# Fitting an antibody to a charged patch of ribosomal protein uL11

How does an antibody grip a surface where acids and bases sit side by side? The target here, a protein containing the C-terminal domain of large ribosomal subunit protein uL11, mixes lysines, glutamates and aspartates across loops, strands and a helix. A charge that suits one residue may repel its neighbour, and every buried polar group must give up some water.

The target sequence: MPVIVTVDTDTKDFKVEIGTPTVAALIAKETGIEKGSKMPGKEMAGDISFDSLVKVARLKMPSLKVKSLKSAVKTVIGTCVSMGISIDGKNPKEVLAEIDSGKYDDYLEKAT

The starting antibody Fv: VH: QVQLQESGPGLVKPSQTLSLTCSFSGFSLSTGYVELGWIRQPSGKGLEWLAYIDTDGDTEYNPSLKSRLTISKDTSKNQVSLKITSVTAADTAVYFCARDLFSSDAYWGQGTLVTVSS VL: DIQMTQSTSSLSASVGDRVTITCRASQRIYNNLAWYQQKPGKAVKLLIYYTNRLQSGVPSRFSGSGSGTDYTLTISSLQQEDFATYFCQQVREWPLTFGQGTKLEIK

Folding the sequences together gives this model.
């Protein structure tokens, strides 16, 4: 679990918070893998459903500091690229392009 | 509907360059992300993957043939091409183009026979 | 390179039979395994991806299983249109490699 330390440089006070797991850790949990590919693009590690990917995105929205679920989903897909994780059997770059084209806009608005 | 169609010379003489083209419909190189590849099958034998290209221009080649292979794309024509230099009889095969071999969206063409003979 | 071996090159069966076809990888492929169907004069058709996920439009009599290095394709009740050549493909790493195929023939 990540730990967030905030320091007020004027008062020397600090605050310790427990953050959510990393995006990579959540993807590993949802896919049942222990870790991502050591060589993304040359080695595939696993597959995540789109619904599970959206679940990860919702959980991470506060820490990602994005305005929309669509932006959070795109960030999680970017992690899938680096981890070598397919999405419903599709290349995450393909899914990313589909999101950019608006294919999932209605789904994502309802899921917001 | 996704369709891929291979086009090739049919007959090529040894030592020449074999040029193949894959034309496709139902998707576009310009409006999304796809992966294209070439696979061959000699008569009565197994399948051999040859080359890969994606819409970002990234390529991969079978290392056993890498020095002889060139894959390229033409986005405006919606085509992918393969060249094989210095062909021999061992290059006689049915050549397939395919889309998205890593994916639940994998589609293959019907193949085109190329014979290398003098 | 990962070698894919289908130990049976030809298999005879009758309509209605349960058929299994096996595929072995030379090293672990972590379920990155697809099954294809090939008929003469037809485009190769994807049946199964990621070991056990059925492609859209493929009949439910097809199923896949396996892990590590050992994978199987099962046809639960063989139909007339299922007589074809079946091959596995690993998608774990470059170069992509295929099993040599198993031809399913009418008994």
């Amino acid at each position: 679990m990540p730990v967030i330390v905030t320091v007020d440089t004027d008062t020397k006070d600090f605050k310790v918070e427990i953050g959510t797991p990393t995006v990579a850790a959540l993807i590993a949990k949802e896919t049942g893998i222990e870790k991502g590919s050591k060589m993304p693009g040359k080695e595939m590690a696993g597959d995540i459903s789109f619904d599970s990917l959206v679940k990860v995105a919702r959980l991470k929205m506060p820490s990602l500091k994005v305005k929309s679920l669509k932006s959070a989903v795109k960030t999680v897909i970017g992690t899938c690229v680096s981890m070598g994780i397919s999405i419903d059997g599709k290349n995450p770059k393909e899914v990313l392009a589909e999101i950019d084209s608006g294919k999932y806009d209605d789904y994502l608005e309802k899921a917001t | 509907q996704v369709q891929l169609q291979e086009s090739g010379p049919g007959l090529v003489k040894p030592s020449q360059t074999l040029s193949l083209t894959c034309s496709f419909s139902g998707f576009s190189l310009s409006t999304g992300y796809v992966e294209l590849g070439w696979i061959r099958q000699p008569s009565g034998k197994g399948l051999e993957w040859l080359a890969y290209i994606d819409t970002d221009g990234d390529t991969e080649y079978n290392p056993s043939l890498k020095s002889r292979l060139t894959i390229s794309k033409d986005t405006s024509k919606n085509q992918v091409s393969l060249k094989i230099t210095s062909v021999t009889a061992a290059d006689t095969a049915v050549y397939f183009c395919a889309r998205d071999l890593f994916s639940s969206d994998a589609y293959w063409g019907q193949g085109t026979l190329v014979t290398v003979s003098s | 390179d990962i070698q894919m071996t289908q130990s049976t090159s030809s298999l005879s069966a009758s309509v209605g039979d349960r058929v299994t076809i096996t595929c072995r990888a030379s090293q672990r492929i972590y379920n990155n395994l697809a099954w294809y169907q090939q008929k003469p004069g037809k485009a190769v058709k994807l049946l199964i991806y990621y070991t056990n996920r059925l492609q859209s439009g493929v009949p439910s009599r097809f199923s896949g299983s396996g892990s590590g290095t050992d994978y199987t394709l099962t046809i639960s009740s063989l139909q007339q249109e299922d007589f074809a050549t079946y091959f596995c493909q690993q998608v774990r790493e470059w170069p992509l490699t295929f099993g040599q195929g198993t031809k399913l023939e009418i008994k």

All structures and binding outcomes here are computed, and none is measured. Residues are numbered sequentially along each chain, without an antibody numbering scheme, and the antibody's are marked heavy or light. Each variant is compared with the template, the best design so far.

## 1. What does heavy p.Glu35Trp do?

It is predicted to impair binding. Heavy Glu35, in CDR-H1, hydrogen-bonds to target Asn91. Tryptophan is much bulkier and cannot accept that bond as a carboxylate does. This may explain the result, though the variant has no reliable pose to inspect.

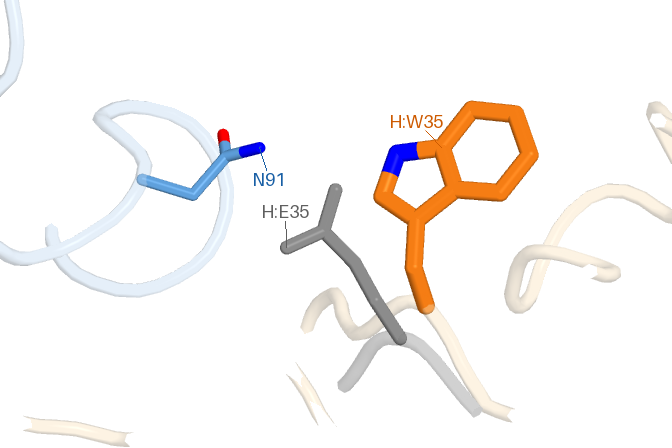
Heavy p.Glu35Trp laid onto the template's pose near target Asn91, with the old side chain gray, the new one orange and the target blue. Throughout, dashed lines are the polar contacts of just the one model drawn; a bond that most other predictions lack is treated as absent in the text.

## 2. How do heavy p.Ser103Thr and light p.Trp94Leu fare together?

Predicted affinity falls. In the template, heavy Ser103 of CDR-H3 hydrogen-bonds to the backbone of target Gly89, while light Trp94 of CDR-L3 rests against target Lys42. The variant cannot be placed with confidence, and neither swap can be blamed separately.

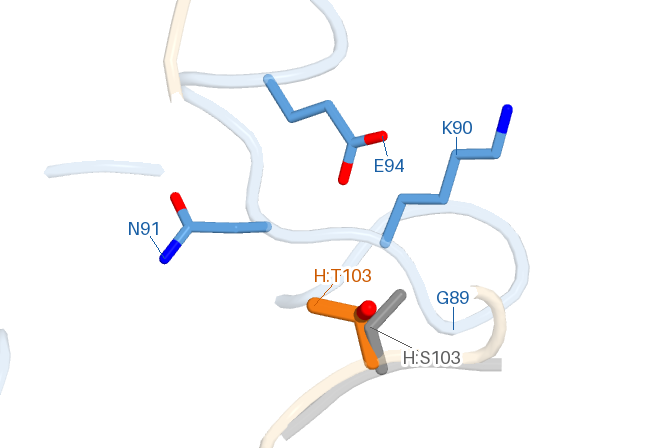
Heavy p.Ser103Thr beside target Gly89, Lys90, Asn91 and Glu94.

## 3. What follows from light p.Arg92Val?

This swap is expected to reduce affinity. Light Arg92, in CDR-L3, lies against target Glu43, forms a salt bridge with it and hydrogen-bonds to the backbone of target Met44. The new pose is uncertain, but a short, nonpolar valine presumably forfeits the side chain's polar contacts.

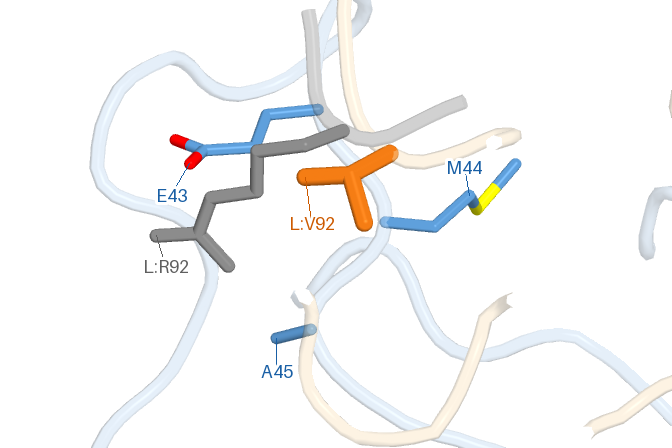
Light p.Arg92Val with target Glu43, Met44 and Ala45.

## 4. What is the effect of heavy p.Glu60Asp?

Predicted affinity stays about the same, and the template is retained. Heavy Glu60, in CDR-H2, only grazes target Lys42, whereas the shorter aspartate forms a salt bridge with it. Elsewhere, light Arg53 loses its close packing with target Asp47. The changes may offset each other, or the new bridge may simply be worth little.

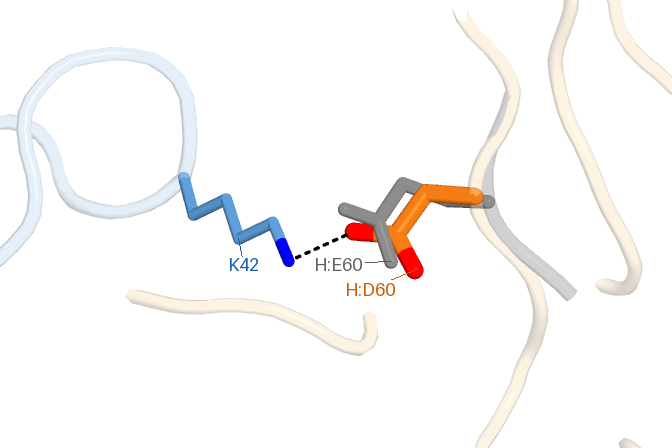
Heavy p.Glu60Asp next to target Lys42.

## 5. What happens with heavy p.Ser103Thr plus light p.Trp94Phe?

The pair is predicted to impair binding, and no dependable pose emerges. Threonine adds a methyl group where heavy Ser103 meets the backbone of target Gly89, and phenylalanine shrinks the ring beside target Lys42. Threonine is a suspect because variant 2 shares it, but neither variant isolates it.

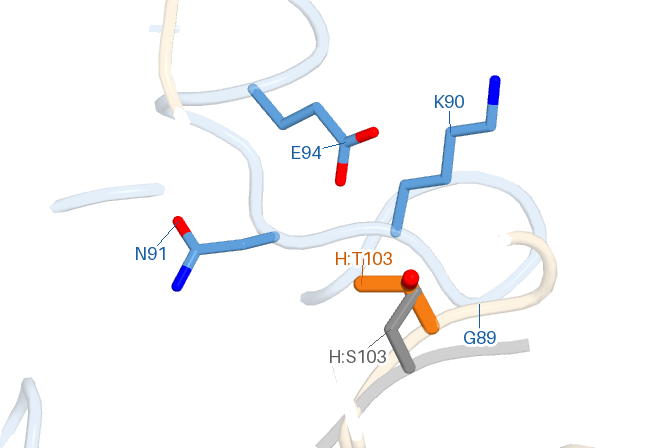
Heavy p.Ser103Thr among target Gly89, Lys90, Asn91 and Glu94.

## 6. How does heavy p.Asp100Val fare?

Predicted affinity falls. Heavy Asp100, in CDR-H3, sits near the like charge of target Glu94, so removing the acid might seem helpful. The contacts do not explain the result, and the variant's placement is unresolved. Perhaps the aspartate supports the shape of its own loop.

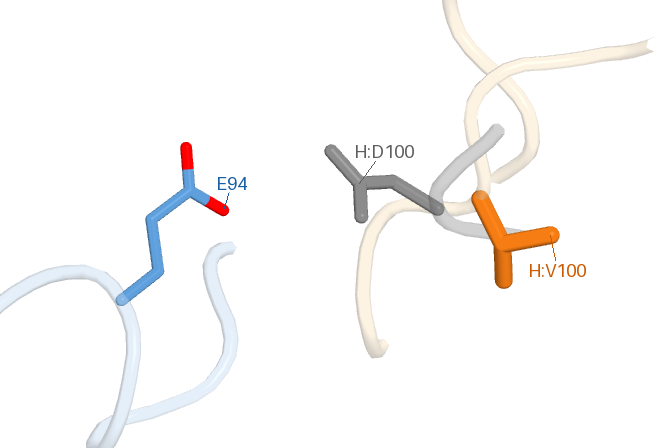
Heavy p.Asp100Val near target Glu94.

## 7. What do heavy p.Asp56Ser and light p.Arg92Ser do together?

They are expected to reduce affinity. In the template, heavy Asp56 of CDR-H2 forms a salt bridge with target Lys93, as light Arg92 does with target Glu43. Neutral serine can replace neither charge, which is a plausible cause, although there is no trustworthy pose and the swaps' shares are unknown.

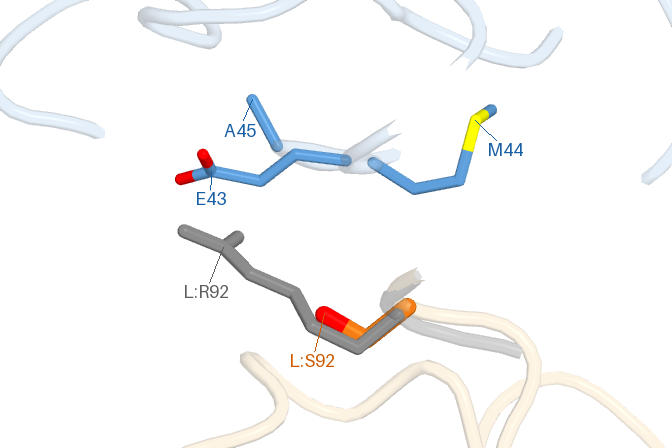
Light p.Arg92Ser laid onto the template's pose, with target Glu43, Met44 and Ala45.

## 8. What comes of heavy p.Glu35Asp?

It is predicted to impair binding. Aspartate keeps the charge but is one methylene shorter, so it may fall short of target Asn91. The pose is too uncertain to confirm this. Taken with the tryptophan result, it suggests that this position needs both glutamate's reach and its polar tip.

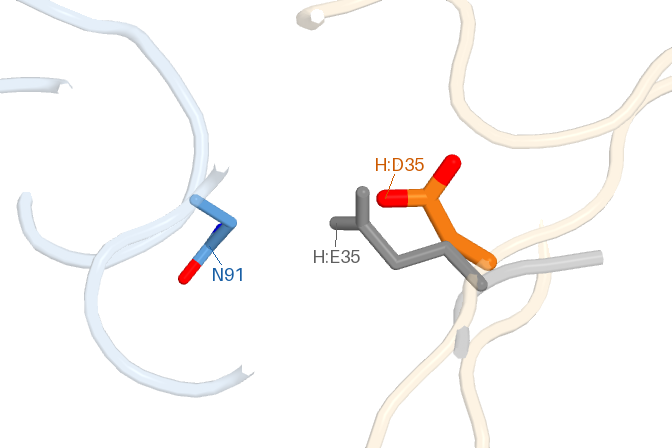
Heavy p.Glu35Asp beside target Asn91.

## 9. How do light p.Asn32Phe and light p.Glu93Arg fare together?

Predicted affinity rises sharply, and this variant becomes the template. Light Asn32, in CDR-L1, touches target Met44 and hydrogen-bonds to its backbone. Phenylalanine gives up that bond but spreads across target Met44, Ala45 and Gly46, where small residues seem to leave room for a ring. In CDR-L3, light Glu93 lies against another acid, target Glu43, and arginine turns that encounter into a salt bridge.

Elsewhere, heavy Ser103 gains a hydrogen bond to target Glu94. Heavy Tyr33 loses contact with target Asn91, as heavy Ser104 and light Tyr49 do with target Asp88. Both swaps make chemical sense, but this comparison cannot divide the credit.

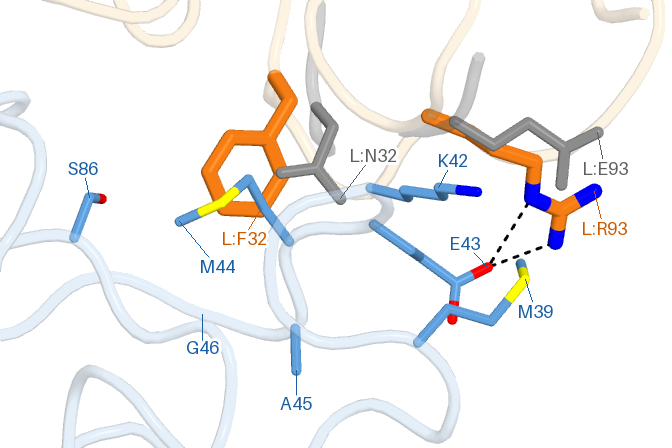
Light p.Asn32Phe and p.Glu93Arg with target residues including Glu43, Met44, Ala45 and Gly46.

## 10. What does heavy p.Ser104Ile do?

The swap is expected to reduce affinity. Isoleucine keeps this CDR-H3 position's backbone hydrogen bond and packing with target Gly89 and also reaches target Lys90, while heavy Phe102 gains contact with target Met44. These added contacts do not explain the decline. A branched, greasy side chain may be ill suited to such polar surroundings.

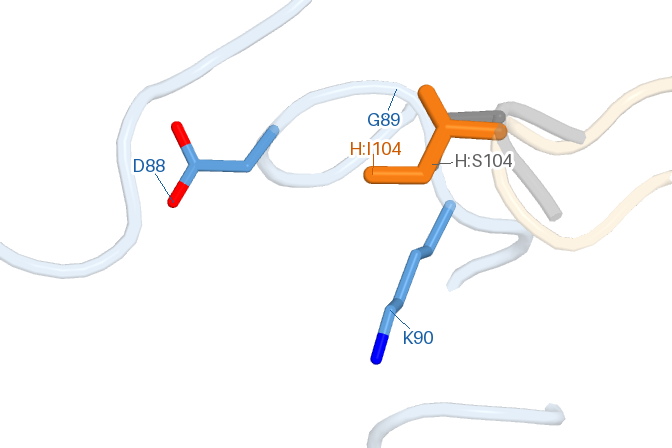
Heavy p.Ser104Ile alongside target Asp88, Gly89 and Lys90.

## 11. What follows from light p.Phe32Ser?

Predicted affinity falls steeply. Serine hydrogen-bonds to the backbone of target Met44, as the original asparagine does, but loses the ring's coverage of target Met44, Ala45 and Gly46. Heavy Ser103 also loses its bond to target Glu94, and contacts gained with target Asp88, Lys90 and Asn91 do not compensate. Since light Arg93 is still present, phenylalanine appears valuable in its own right, probably for its broad packing.

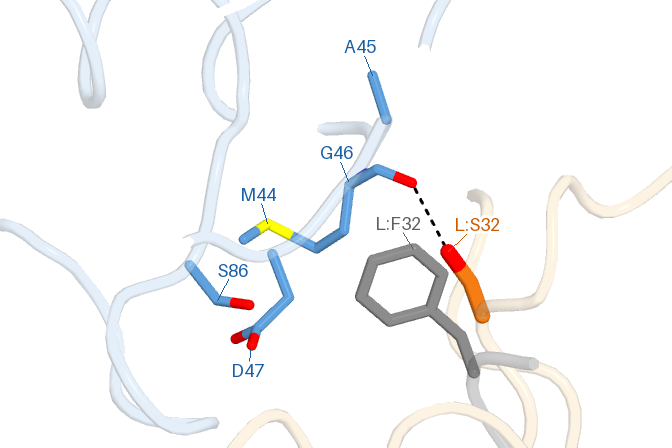
Light p.Phe32Ser with target Met44, Ala45, Gly46, Asp47 and Ser86.

## 12. What is the effect of heavy p.Ser104Lys?

It is predicted to improve binding, and lysine joins the template. The backbone hydrogen bond to target Gly89 persists, while the packing shifts from Gly89 to target Lys90. Next door, heavy Asp105 gains a salt bridge with that same target lysine.

Isoleucine also touches target Lys90, so this contact alone is an unlikely explanation. A flexible chain with a charged tip may better suit a loop that also carries target Asp88, though no salt bridge to that acid appears.

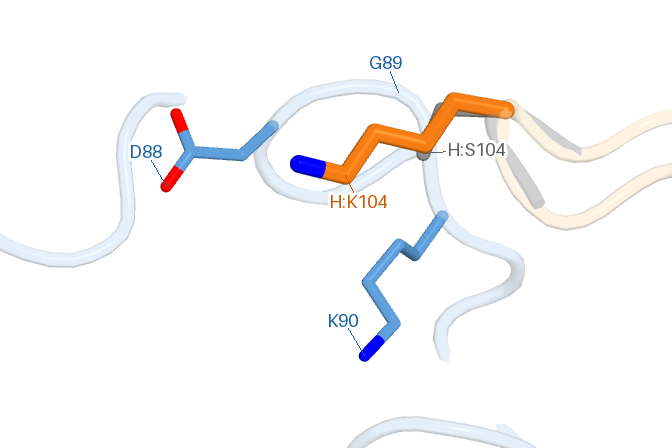
Heavy p.Ser104Lys alongside target Asp88, Gly89 and Lys90.

## 13. How does heavy p.Tyr33Arg fare?

It is expected to reduce affinity greatly. Heavy Tyr33, in CDR-H1, leans on Lys93 and Glu94 of the target's helix. Arginine still touches both but brings a positive charge close to the lysine, and heavy Glu35 loses its hydrogen bond to target Asn91. Repulsion and the disturbed neighbour probably both contribute.

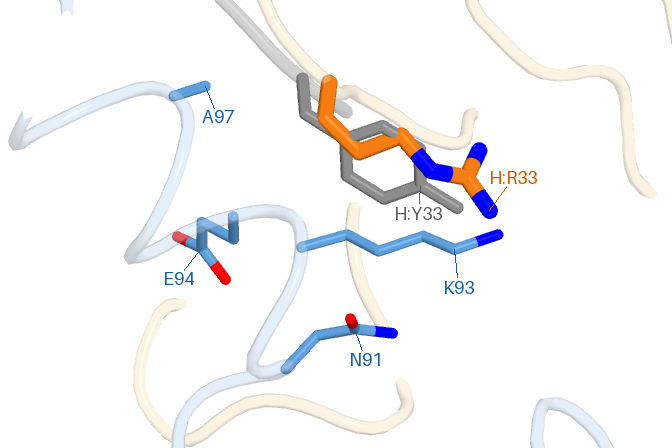
Heavy p.Tyr33Arg with target Asn91, Lys93, Glu94 and Ala97.

## 14. What does light p.Trp94Leu do alone?

Predicted affinity rises, and the swap is carried forward. In the current template, light Trp94 nestles against target Lys42, shares a backbone hydrogen bond with it and also bonds to the backbone of target Gly41. Leucine gives up only the Gly41 bond, and heavy Lys104 now settles against target Gly89.

The smaller side chain may let the loops seat more comfortably. This adds to the suspicion on heavy Thr103 in variant 2, although the templates differ.

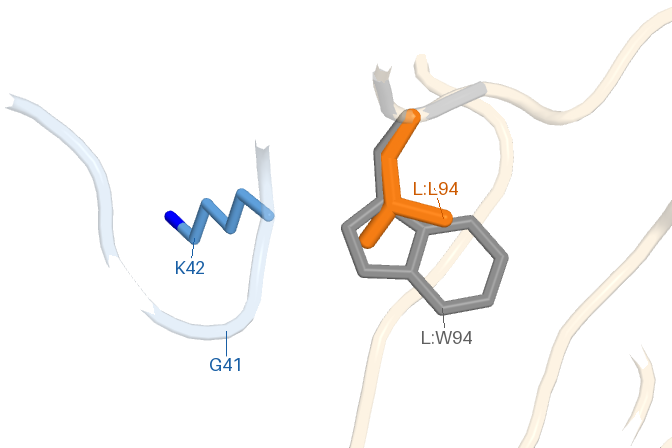
Light p.Trp94Leu beside target Gly41 and Lys42.

## 15. What comes of heavy p.Phe102Ala?

The swap is predicted to impair binding severely. Heavy Phe102, in CDR-H3, presses against target Met44, whereas alanine makes no lasting contact with the target. Heavy Ser103 loses its bond to target Glu94, heavy Lys104 its packing with target Gly89, and light Arg93 its contact with target Met39, although heavy Tyr33 regains target Asn91. The ring seems both to cover the methionine and to brace the surrounding interface.

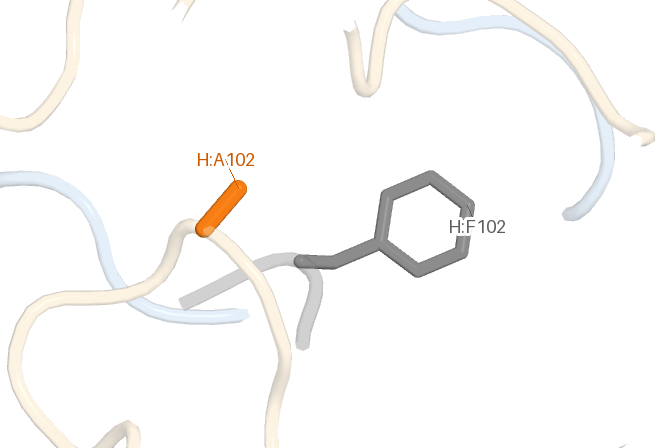
Heavy p.Phe102Ala, with the template laid onto the new pose and no target residue close enough to draw.

## 16. What happens with heavy p.Tyr33Gln plus light p.Arg92Asn?

Predicted affinity falls a long way, and the variant has no convincing pose. Glutamine removes the ring that rests on target Lys93 and Glu94, while asparagine lacks the charge that pairs with target Glu43. Separate parts of the interface are probably weakened at once, in unknown proportions.

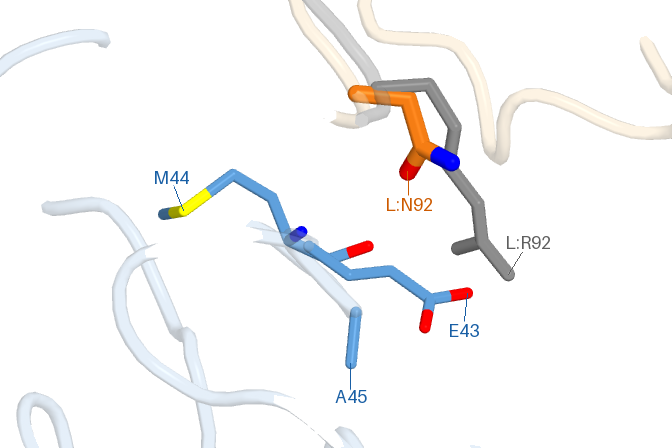
Light p.Arg92Asn with target Glu43, Met44 and Ala45.

## What does this target want from a binder?

The best design overall is variant 14: VH: QVQLQESGPGLVKPSQTLSLTCSFSGFSLSTGYVELGWIRQPSGKGLEWLAYIDTDGDTEYNPSLKSRLTISKDTSKNQVSLKITSVTAADTAVYFCARDLFSKDAYWGQGTLVTVSS VL: DIQMTQSTSSLSASVGDRVTITCRASQRIYNFLAWYQQKPGKAVKLLIYYTNRLQSGVPSRFSGSGSGTDYTLTISSLQQEDFATYFCQQVRRLPLTFGQGTKLEIK

It carries heavy p.Ser104Lys with light p.Asn32Phe, p.Glu93Arg and p.Trp94Leu. Its predicted affinity is far above that of the start, and its interface is modelled with confidence.

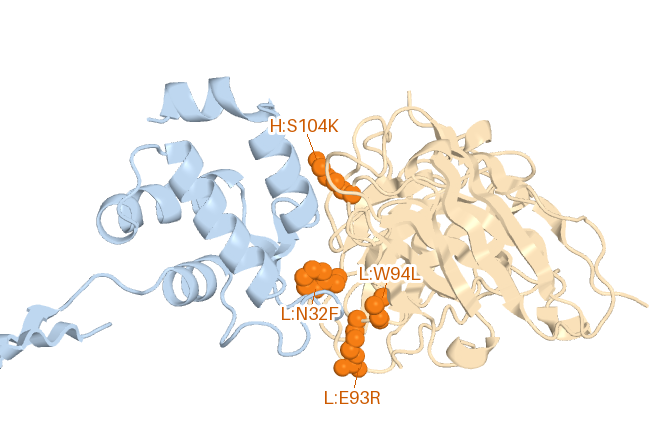
The whole final complex, with the target pale blue, the antibody pale orange and side chains that differ from the start as orange spheres.

The predictions favor aromatic rings around target Met44, supplied by light Phe32 and heavy Phe102, and positive charge facing target Glu43, supplied by light Arg92 and Arg93, though the latter is never tested alone. At the target's helix they favor the neutral ring of heavy Tyr33, with heavy Glu35 reaching to target Asn91. Lysine at heavy 104 and leucine at light 94 are the preferred side chains where antibody and target backbones meet.

They disfavor shrinking either phenylalanine, replacing light Arg92 with a short neutral residue, resizing heavy Glu35, or putting arginine beside target Lys93. Branched side chains at heavy 100, 104 and possibly 103 also fare poorly. On this surface, adding a contact or removing a like charge is no guarantee of higher predicted affinity, and a side chain's shape appears to matter alongside its charge.